# Mutating a nanobody against an SsgA family regulator

The target is an SsgA family sporulation/cell division regulator from Actinomycetota.

Target sequence: MHTGPIPAIVTTEVMLTLVVEGGYGIPVPASFHYSAHEPLSVIADFTSGDLAVQWVFARDLLHGGLDRPVGQGDVTCWPGSSADERVVNIALRSPSGEALLEAPAVHIEAFLARSYEIVPQGSEIEHLDIDGLIDDLLADPS

Starting nanobody, numbered sequentially rather than by an antibody scheme: DVQLQESGGGLVQAGGSLRLSCAASGSIDDFIDMGWWRQAPGKEREFVARIVRGLSPWLADSVKGRFTISIDSAENTLALQMNRLKPEDTAVYYCFAQDAREYWGQGTQVTVSS

Predicted starting complex, target first:
């Protein structure tokens, strides 16, 4: 019991739909990652050929987006429906453009549930390495 | 239990304009994600326009440059301005909004004569 392995990372493969000009969607394979070492965030990766793209989201932003519009500024999540399936809509804004992605809600729910088994909601601060963060800030004077 | 109701449809000659409106029984401001779809007889429903608050609107290629979608919070409506109408724009136009559920209006007929 006391010596069992502790998962370092939760990973889930998710097919996203990118909404393009003209209003139709194209599939974009992605992987969502969560680590107890960065307990406030989730990471989404996708690769197309040699290109790799990574996004970082607040875990609670993604979780809240299953039920209500949440977020401000550059990232907004909200619930929706596509082809009669529940989705999470993810809107990204940057100086160079905008993107709208749809993620199947069932897969996002499963990913988040696994992440909350590792670090429950509301206990994230207990997993932060404050001393390491301070050391990093002091060691790299840019 | 939101209800959507379209208005503004009708018969117009090619090259003309119409403005469709969609009223919500609650506040239109409760929706972040709204749009218009259309269906011609014997055809599948097709996307026309989508507006997400804070983002540039999305328009189907067939209407880009001719149609404009907007939210009028003072009138509590979603609007579709349709300019330079063509006979192929003839369809029933449906207002659409979504959160975890889809909400559809009953539709309004637009007929463009040549």
């Amino acid at each position: 019991m006391h010596t069992g392995p502790i998962p370092a990372i939760v990973t889930t493969e998710v097919m996203l739909t990118l909404v393009v000009e003209g209003g139709y969607g194209i599939p974009v394979p992605a992987s969502f990652h969560y680590s107890a070492h960065e307990p406030l965030s989730v990471i989404a990766d996708f690769t197309s050929g040699d290109l790799a793209v990574q996004w970082v989201f607040a875990r609670d932003l993604l979780h809240g987006g299953l039920d209500r519009p949440v977020g401000q500024g550059d990232v907004t999540c909200w619930p929706g429906s596509s082809a009669d399936e529940r989705v999470v809509n993810i809107a990204l804004r940057s100086p160079s453009g905008e993107a709208l992605l749809e993620a199947p809600a069932v897969h996002i729910e499963a990913f988040l549930a696994r992440s909350y088994e590792i670090v429950p909601q509301g206990s994230e601060i207990e997993h932060l390495d404050i001393d390491g963060l301070i050391d990093d800030l002091l060691a790299d004077p840019s | 239990d939101v209800q959507l109701q379209e208005s503004g449809g009708g018969l117009v000659q090619a090259g003309g304009s119409l403005r469709l409106s969609c009223a919500a029984s609650g506040s239109i401001d409760d929706f972040i994600d709204m749009g218009w779809w259309r269906q011609a007889p014997g055809k599948e429903r097709e996307f026309v326009a989508r507006i997400v608050r804070g983002l540039s609107p999305w328009l189907a290629d067939s209407v880009k440059g001719r149609f404009t979608i907007s939210i009028d919070s003072a009138e509590n409506t979603l609007a579709l301005q349709m300019n330079r109408l063509k006979p192929e724009d003839t369809a029933v136009y449906y207002c659409f909004a979504q959160d975890a559920r889809e909400y559809w209006g009953q539709g309004t007929q637009v007929t463009v004569s040549s």

All structures and binding outcomes here are computed predictions, not measurements.

## Mutant 1: V to D at position 52, L to I at position 55

Q: Is this mutant worth synthesizing if my goal is tighter binding?

A: No, it is predicted to bind far worse, with no reliable pose. In the parent sequence, binder V52 rests against target W78, and binder L55 against target R93 and E98. Burying a charge beside tryptophan may be costly, though either mutation could be responsible. Neither is kept.

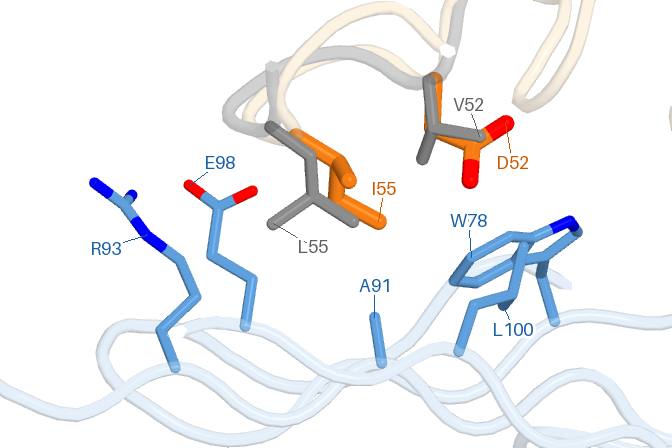
V to D at 52 and L to I at 55, overlaid on the parent pose near target W78 and R93, with old side chains gray, new ones orange and target residues blue. Only one of the repeated predictions is pictured each time, with dashes for its possible hydrogen bonds; a bond that most other predictions lack is treated as absent in the text.

## Mutant 2: R to W at position 50, L to E at position 55, W to I at position 58

Q: Assume these mutations are introduced. Is binding predicted to drop?

A: Yes, steeply, so the parent sequence stays. No dependable complex emerges. Tryptophan cannot reproduce binder R50's salt bridge to target E102, and isoleucine offers target V19 and L100 less surface than binder W58. The new glutamate may also repel target E98.

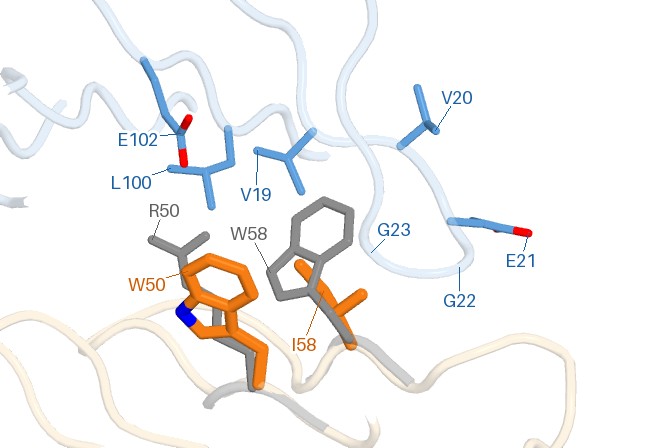
R to W at 50 and W to I at 58, overlaid on the parent pose near target V19, L100 and E102.

## Mutant 3: L to W at position 55, S to T at position 56, E to G at position 102

Q: Keep or toss this trio, binding-wise?

A: Toss; predicted binding is far worse, and the binder's placement is uncertain. Tryptophan may crowd the spot that binder L55 fills beside target R93. Glycine removes binder E102's side chain, which contacts target S81. Threonine's own effect cannot be separated out.

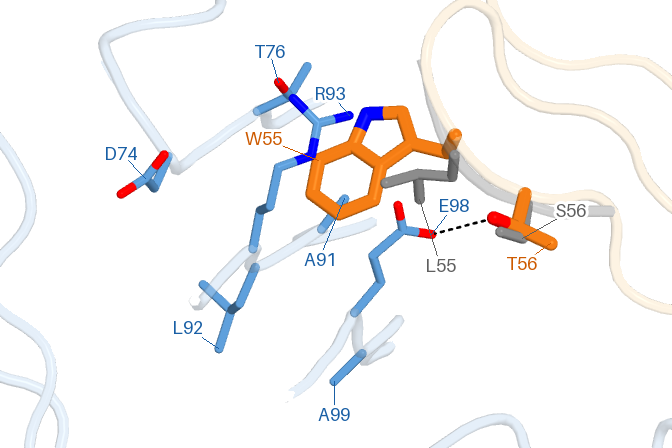
L to W at 55 and S to T at 56, near target R93 and E98.

## Mutant 4: D to I at position 33, L to I at position 55

Q: Do these isoleucines reduce the binder's predicted affinity?

A: Yes, greatly, and both are discarded. Binder D33 lies against target W78 and hydrogen-bonds to it, a bond that an isoleucine side chain cannot make. Branching closer to the backbone might also spoil the fit at binder position 55, but there is no trustworthy pose to check.

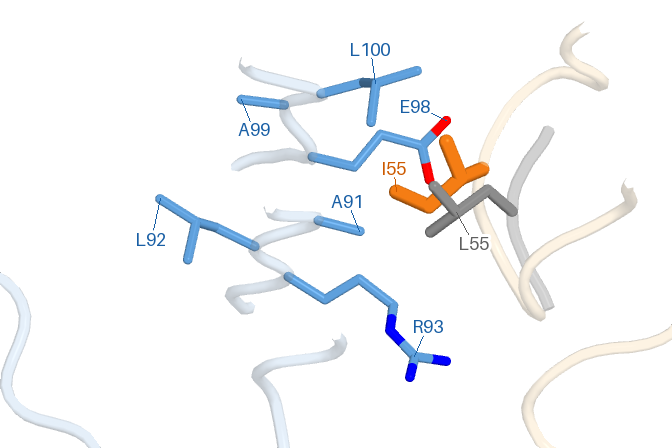
L to I at 55, near target R93 and E98.

## Mutant 5: V to I at position 52, L to I at position 59

Q: Is this mutant predicted to strengthen or weaken binding?

A: To weaken it severely, leaving no convincing pose, so the parent sequence stands. Binder V52 touches target W78, while binder L59 bonds to target G22 backbone to backbone. Isoleucine could in principle do both jobs, so the contacts do not explain so large a loss.

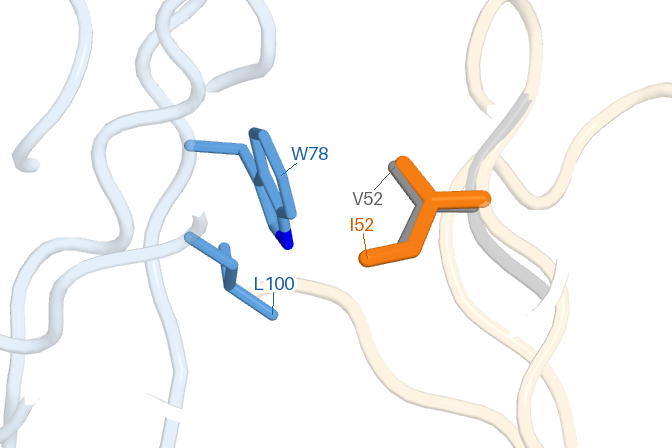
V to I at 52, near target W78 and L100.

## Mutant 6: S to H at position 56, E to V at position 102

Q: If I want tighter binding, is this mutant worth making?

A: No, it is expected to bind worse and is set aside. Binder H56 retains the backbone hydrogen bond to target E98 and adds another bond to it. Binder V102, however, loses glutamate's hydrogen bond and packing with target S81, which may outweigh that gain.

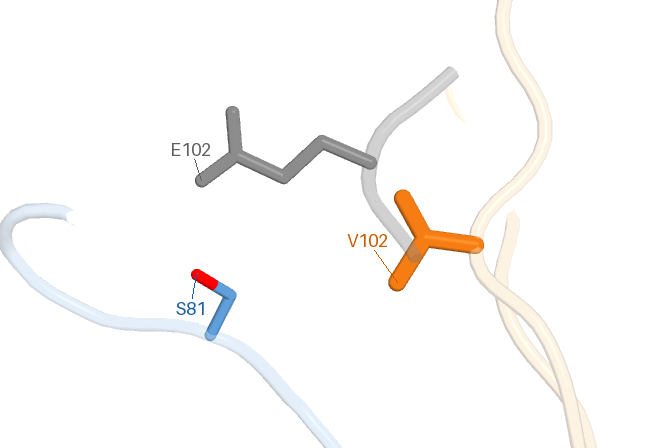
E to V at 102, near target S81.

## Mutant 7: R to V at position 50, D to G at position 99

Q: Suppose both mutations are made. Is binding predicted to drop?

A: Yes, sharply, and the pair is rejected without a credible pose. Binder R50 hydrogen-bonds to target N89 and pairs with target E102; valine can do neither. Binder D99 bonds to target G80 through backbone atoms that glycine also has, making the lost arginine the likelier, though unproven, cause.

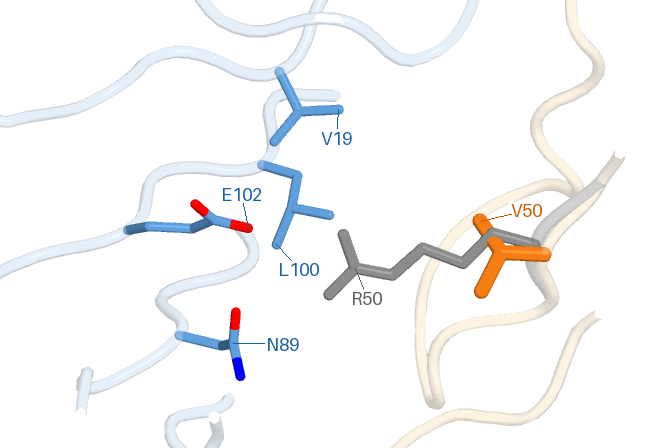
R to V at 50, overlaid on the parent pose near target N89 and E102.

## Mutant 8: L to G at position 55, L to E at position 59

Q: Binding-wise, keep or toss these leucine replacements?

A: Toss; modelled binding is much poorer, with no settled docking. Glycine has no side chain to lay against target R93 and E98. Binder L59 bonds to the backbone of target G22, so a glutamate there might be repelled by neighbouring target E21.

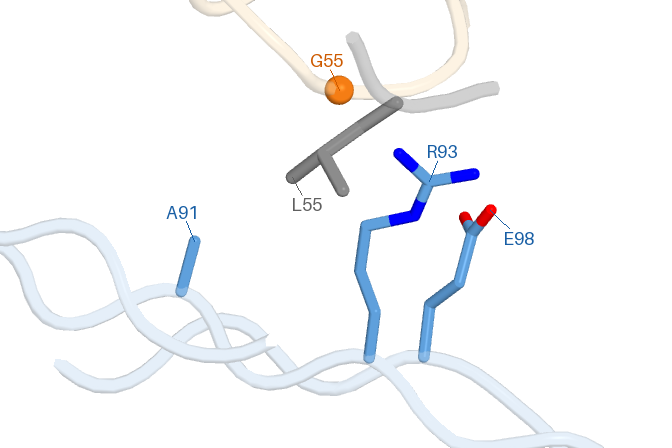
L to G at 55, overlaid on the parent pose near target R93 and E98.

## Mutant 9: V to L at position 52, L to P at position 55

Q: Does this pair lower the computed affinity?

A: Yes, by a wide margin, and neither mutation is retained. With the pose uncertain, reasons are tentative: leucine may be too long for binder V52's place against target W78, and proline may bend the loop that meets target R93 and E98.

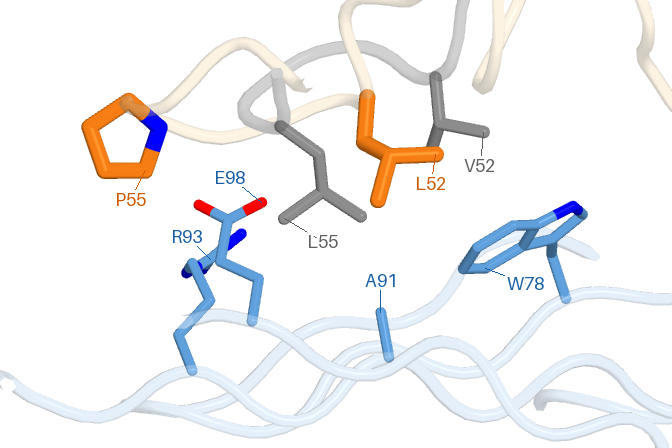
V to L at 52 and L to P at 55, near target W78, R93 and E98.

## Mutant 10: R to K at position 50, L to V at position 59, A to P at position 100

Q: Are these mutations predicted to strengthen or weaken binding?

A: To weaken it greatly, with no clear pose, so all are dropped. Lysine keeps binder R50's charge but may not bridge target N89 and E102. Valine could disturb the backbone bond to target G22, and proline could reshape the loop where binder A100 grazes target P79.

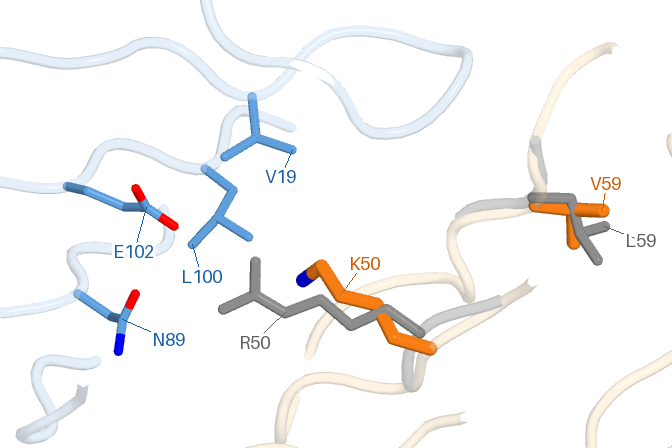
R to K at 50 and L to V at 59, overlaid on the parent pose near target V19, N89 and E102.

## Mutant 11: V to M at position 52, L to F at position 55

Q: Is this mutant worth synthesizing for tighter binding?

A: No, predicted binding is far weaker and the docking unreliable, so the parent sequence remains. Both positions stay hydrophobic but grow. The spaces beside target W78 and target R93 may not accommodate the extra bulk.

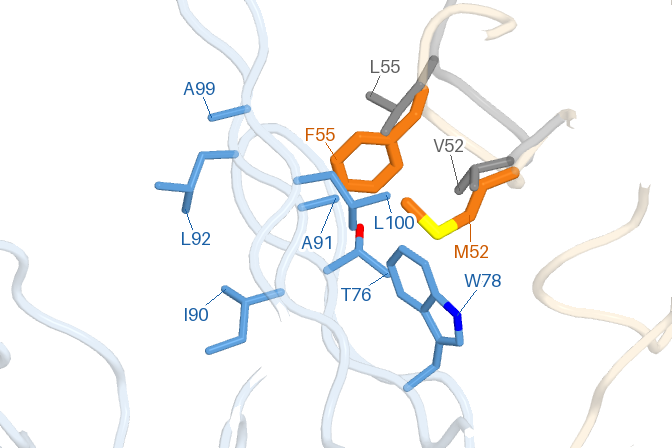
V to M at 52 and L to F at 55, overlaid on the parent pose near target W78, A91 and L100.

## Mutant 12: D to N at position 99, E to L at position 102

Q: Assume both acids are replaced this way. Is binding predicted to drop?

A: Yes, it is predicted to drop, and neither mutation is kept. Binder N99 loses the backbone bond to target G80 and only brushes target P79. Binder L102 scarcely reaches target S81. As in mutant 6, losing the hydrogen bond to that serine may contribute.

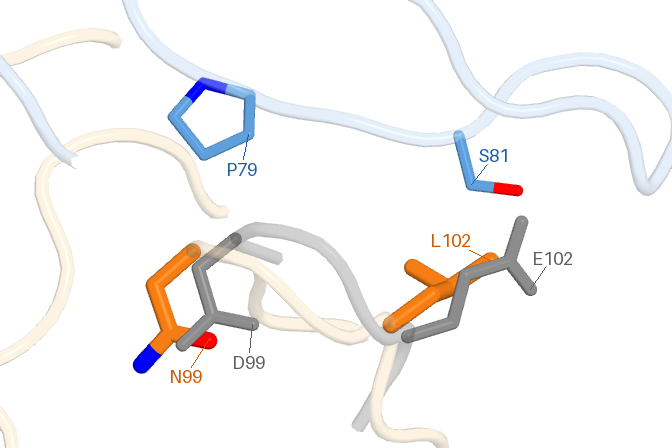
D to N at 99 and E to L at 102, near target P79 and S81.

## Mutant 13: S to H at position 56, E to D at position 102

Q: Keep or toss this pair, as far as binding goes?

A: Toss; computed binding is far worse, without a dependable pose. Aspartate keeps binder E102's charge but may fall short of target S81. The contacts do not explain why it fares worse than valine does alongside the same histidine.

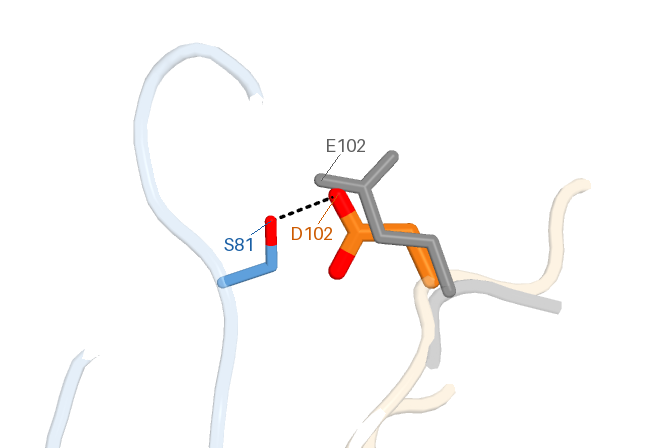
E to D at 102, near target S81.

## Mutant 14: I to P at position 32, D to G at position 99

Q: Do these mutations reduce the binder's predicted affinity?

A: No, they raise it, and this mutant becomes the parent sequence. Binder P32 keeps isoleucine's contacts with target P69 and W78. Binder G99 trades the backbone bond to target G80 for light contact with target P69, W78 and P79.

The pose shifts: binder W58 meets target E21, binder A100 meets target R68, and binder Q98 hydrogen-bonds to the backbone of target P79. Binder D33 and R50 lose their hydrogen bonds to target W78 and N89, and binder F47 leaves target G23. Altered loop flexibility may allow better seating, but neither mutation can be credited alone.

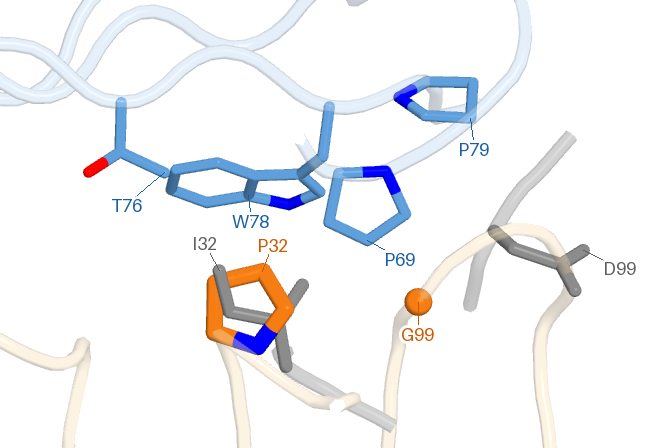
I to P at 32 and D to G at 99, near target P69, W78 and P79.

## Mutant 15: R to V at position 50, L to R at position 55, G to Y at position 99

Q: Is this combination predicted to strengthen or weaken binding?

A: To weaken it drastically, with no reliable placement, so the parent sequence is unchanged. In that parent, binder R50 only skims target V19 and L100, and binder L55 leans on target E98. Arginine might complement that glutamate but sacrifices leucine's shape, while tyrosine may crowd target W78 and P79.

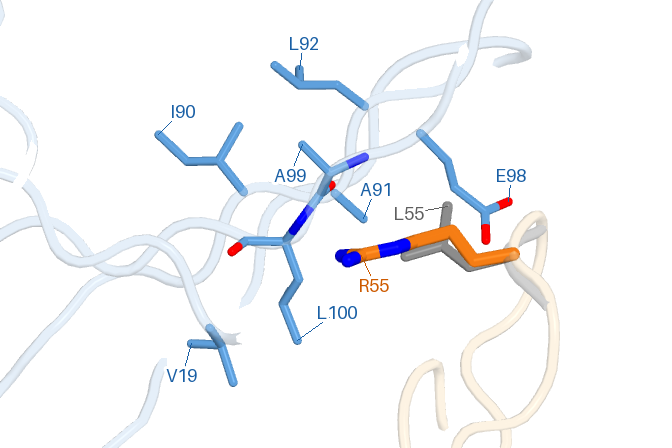
L to R at 55, overlaid on the parent pose near target E98 and L100.

## Mutant 16: R to P at position 53, S to T at position 56

Q: With tighter binding as my goal, is this mutant worth synthesizing?

A: Yes, likely so: predicted binding improves, and both mutations join the parent sequence. Binder position 53 has no stable contact before or after, and binder T56 makes the same hydrogen bonds to target E98 as the parent's serine, so local contacts do not explain the gain.

Elsewhere, binder D33 regains its bond to target W78, binder F47 its contact with target G23, and binder R50 its salt bridge to target E102, while binder W58 leaves target E21. A stiffer loop may help align these residues.

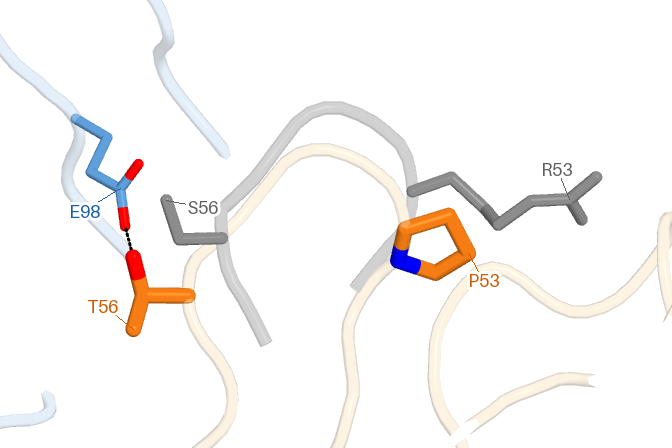
R to P at 53 and S to T at 56, with target E98.

## Mutant 17: M to L at position 34, W to F at position 58, A to S at position 100

Q: Assume this set is introduced. Is binding predicted to drop?

A: No, it is predicted to rise, and all three are kept. Binder F58 still covers target V19, V20 and L100, exchanging target G23 for E21. Binder L34, like methionine, makes no lasting target contact, and binder S100 stays against target R68.

Binder L55 now also reaches target L100, and binder L59 gains a backbone bond with target E21. The smaller ring may let the chains settle closer, though its effect is not isolated.

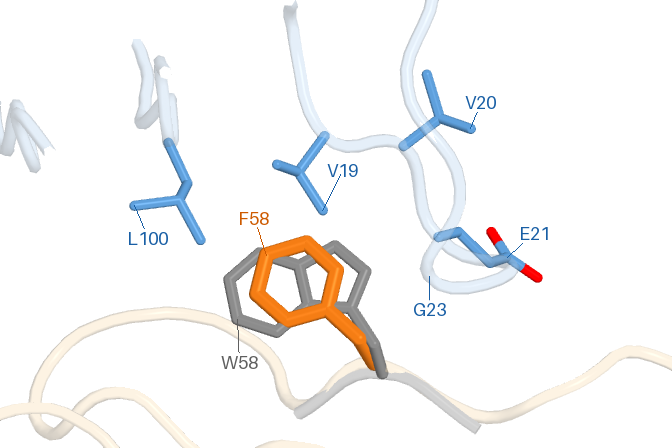
W to F at 58, near target V19, V20, E21 and L100.

## What this target wants from a binder

Mutant 17 is the best design overall, with a confidently modelled interface and far better predicted binding than the start.

Final sequence: DVQLQESGGGLVQAGGSLRLSCAASGSIDDFPDLGWWRQAPGKEREFVARIVPGLTPFLADSVKGRFTISIDSAENTLALQMNRLKPEDTAVYYCFAQGSREYWGQGTQVTVSS

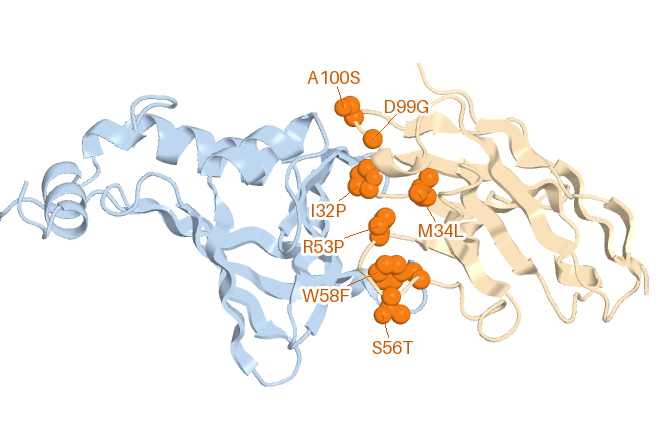
The final complex, with the target pale blue, the binder pale orange and side chains that differ from the start as orange spheres.

The predictions favor compact side chains around target W78: binder P32 and V52 for packing, and D33 for a hydrogen bond. They favor leucine at binder position 55 against target R93, E98 and L100, and an aromatic ring at binder position 58, phenylalanine in the best design, over target V19, V20 and L100.

The favored interface also pairs positive binder residues with target acids: R50 with target E102, alongside a hydrogen bond to target N89, and K64 with target E21. Hydrogen bonds involving backbone atoms link binder P53, T56, L59 and Q98 to target R93, E98, E21 and P79, respectively. Loop shape therefore seems important, and prolines at binder positions 32 and 53 and glycine at 99 all appear in improving combinations.

The predictions argue against replacing binder D33, R50, V52, L55 or L59, and similar chemistry is no guarantee of safety. Mutants replacing binder E102 also lose, although it is not among the final contacts. Because every mutant combines mutations, these cautions apply most firmly to the combinations tried.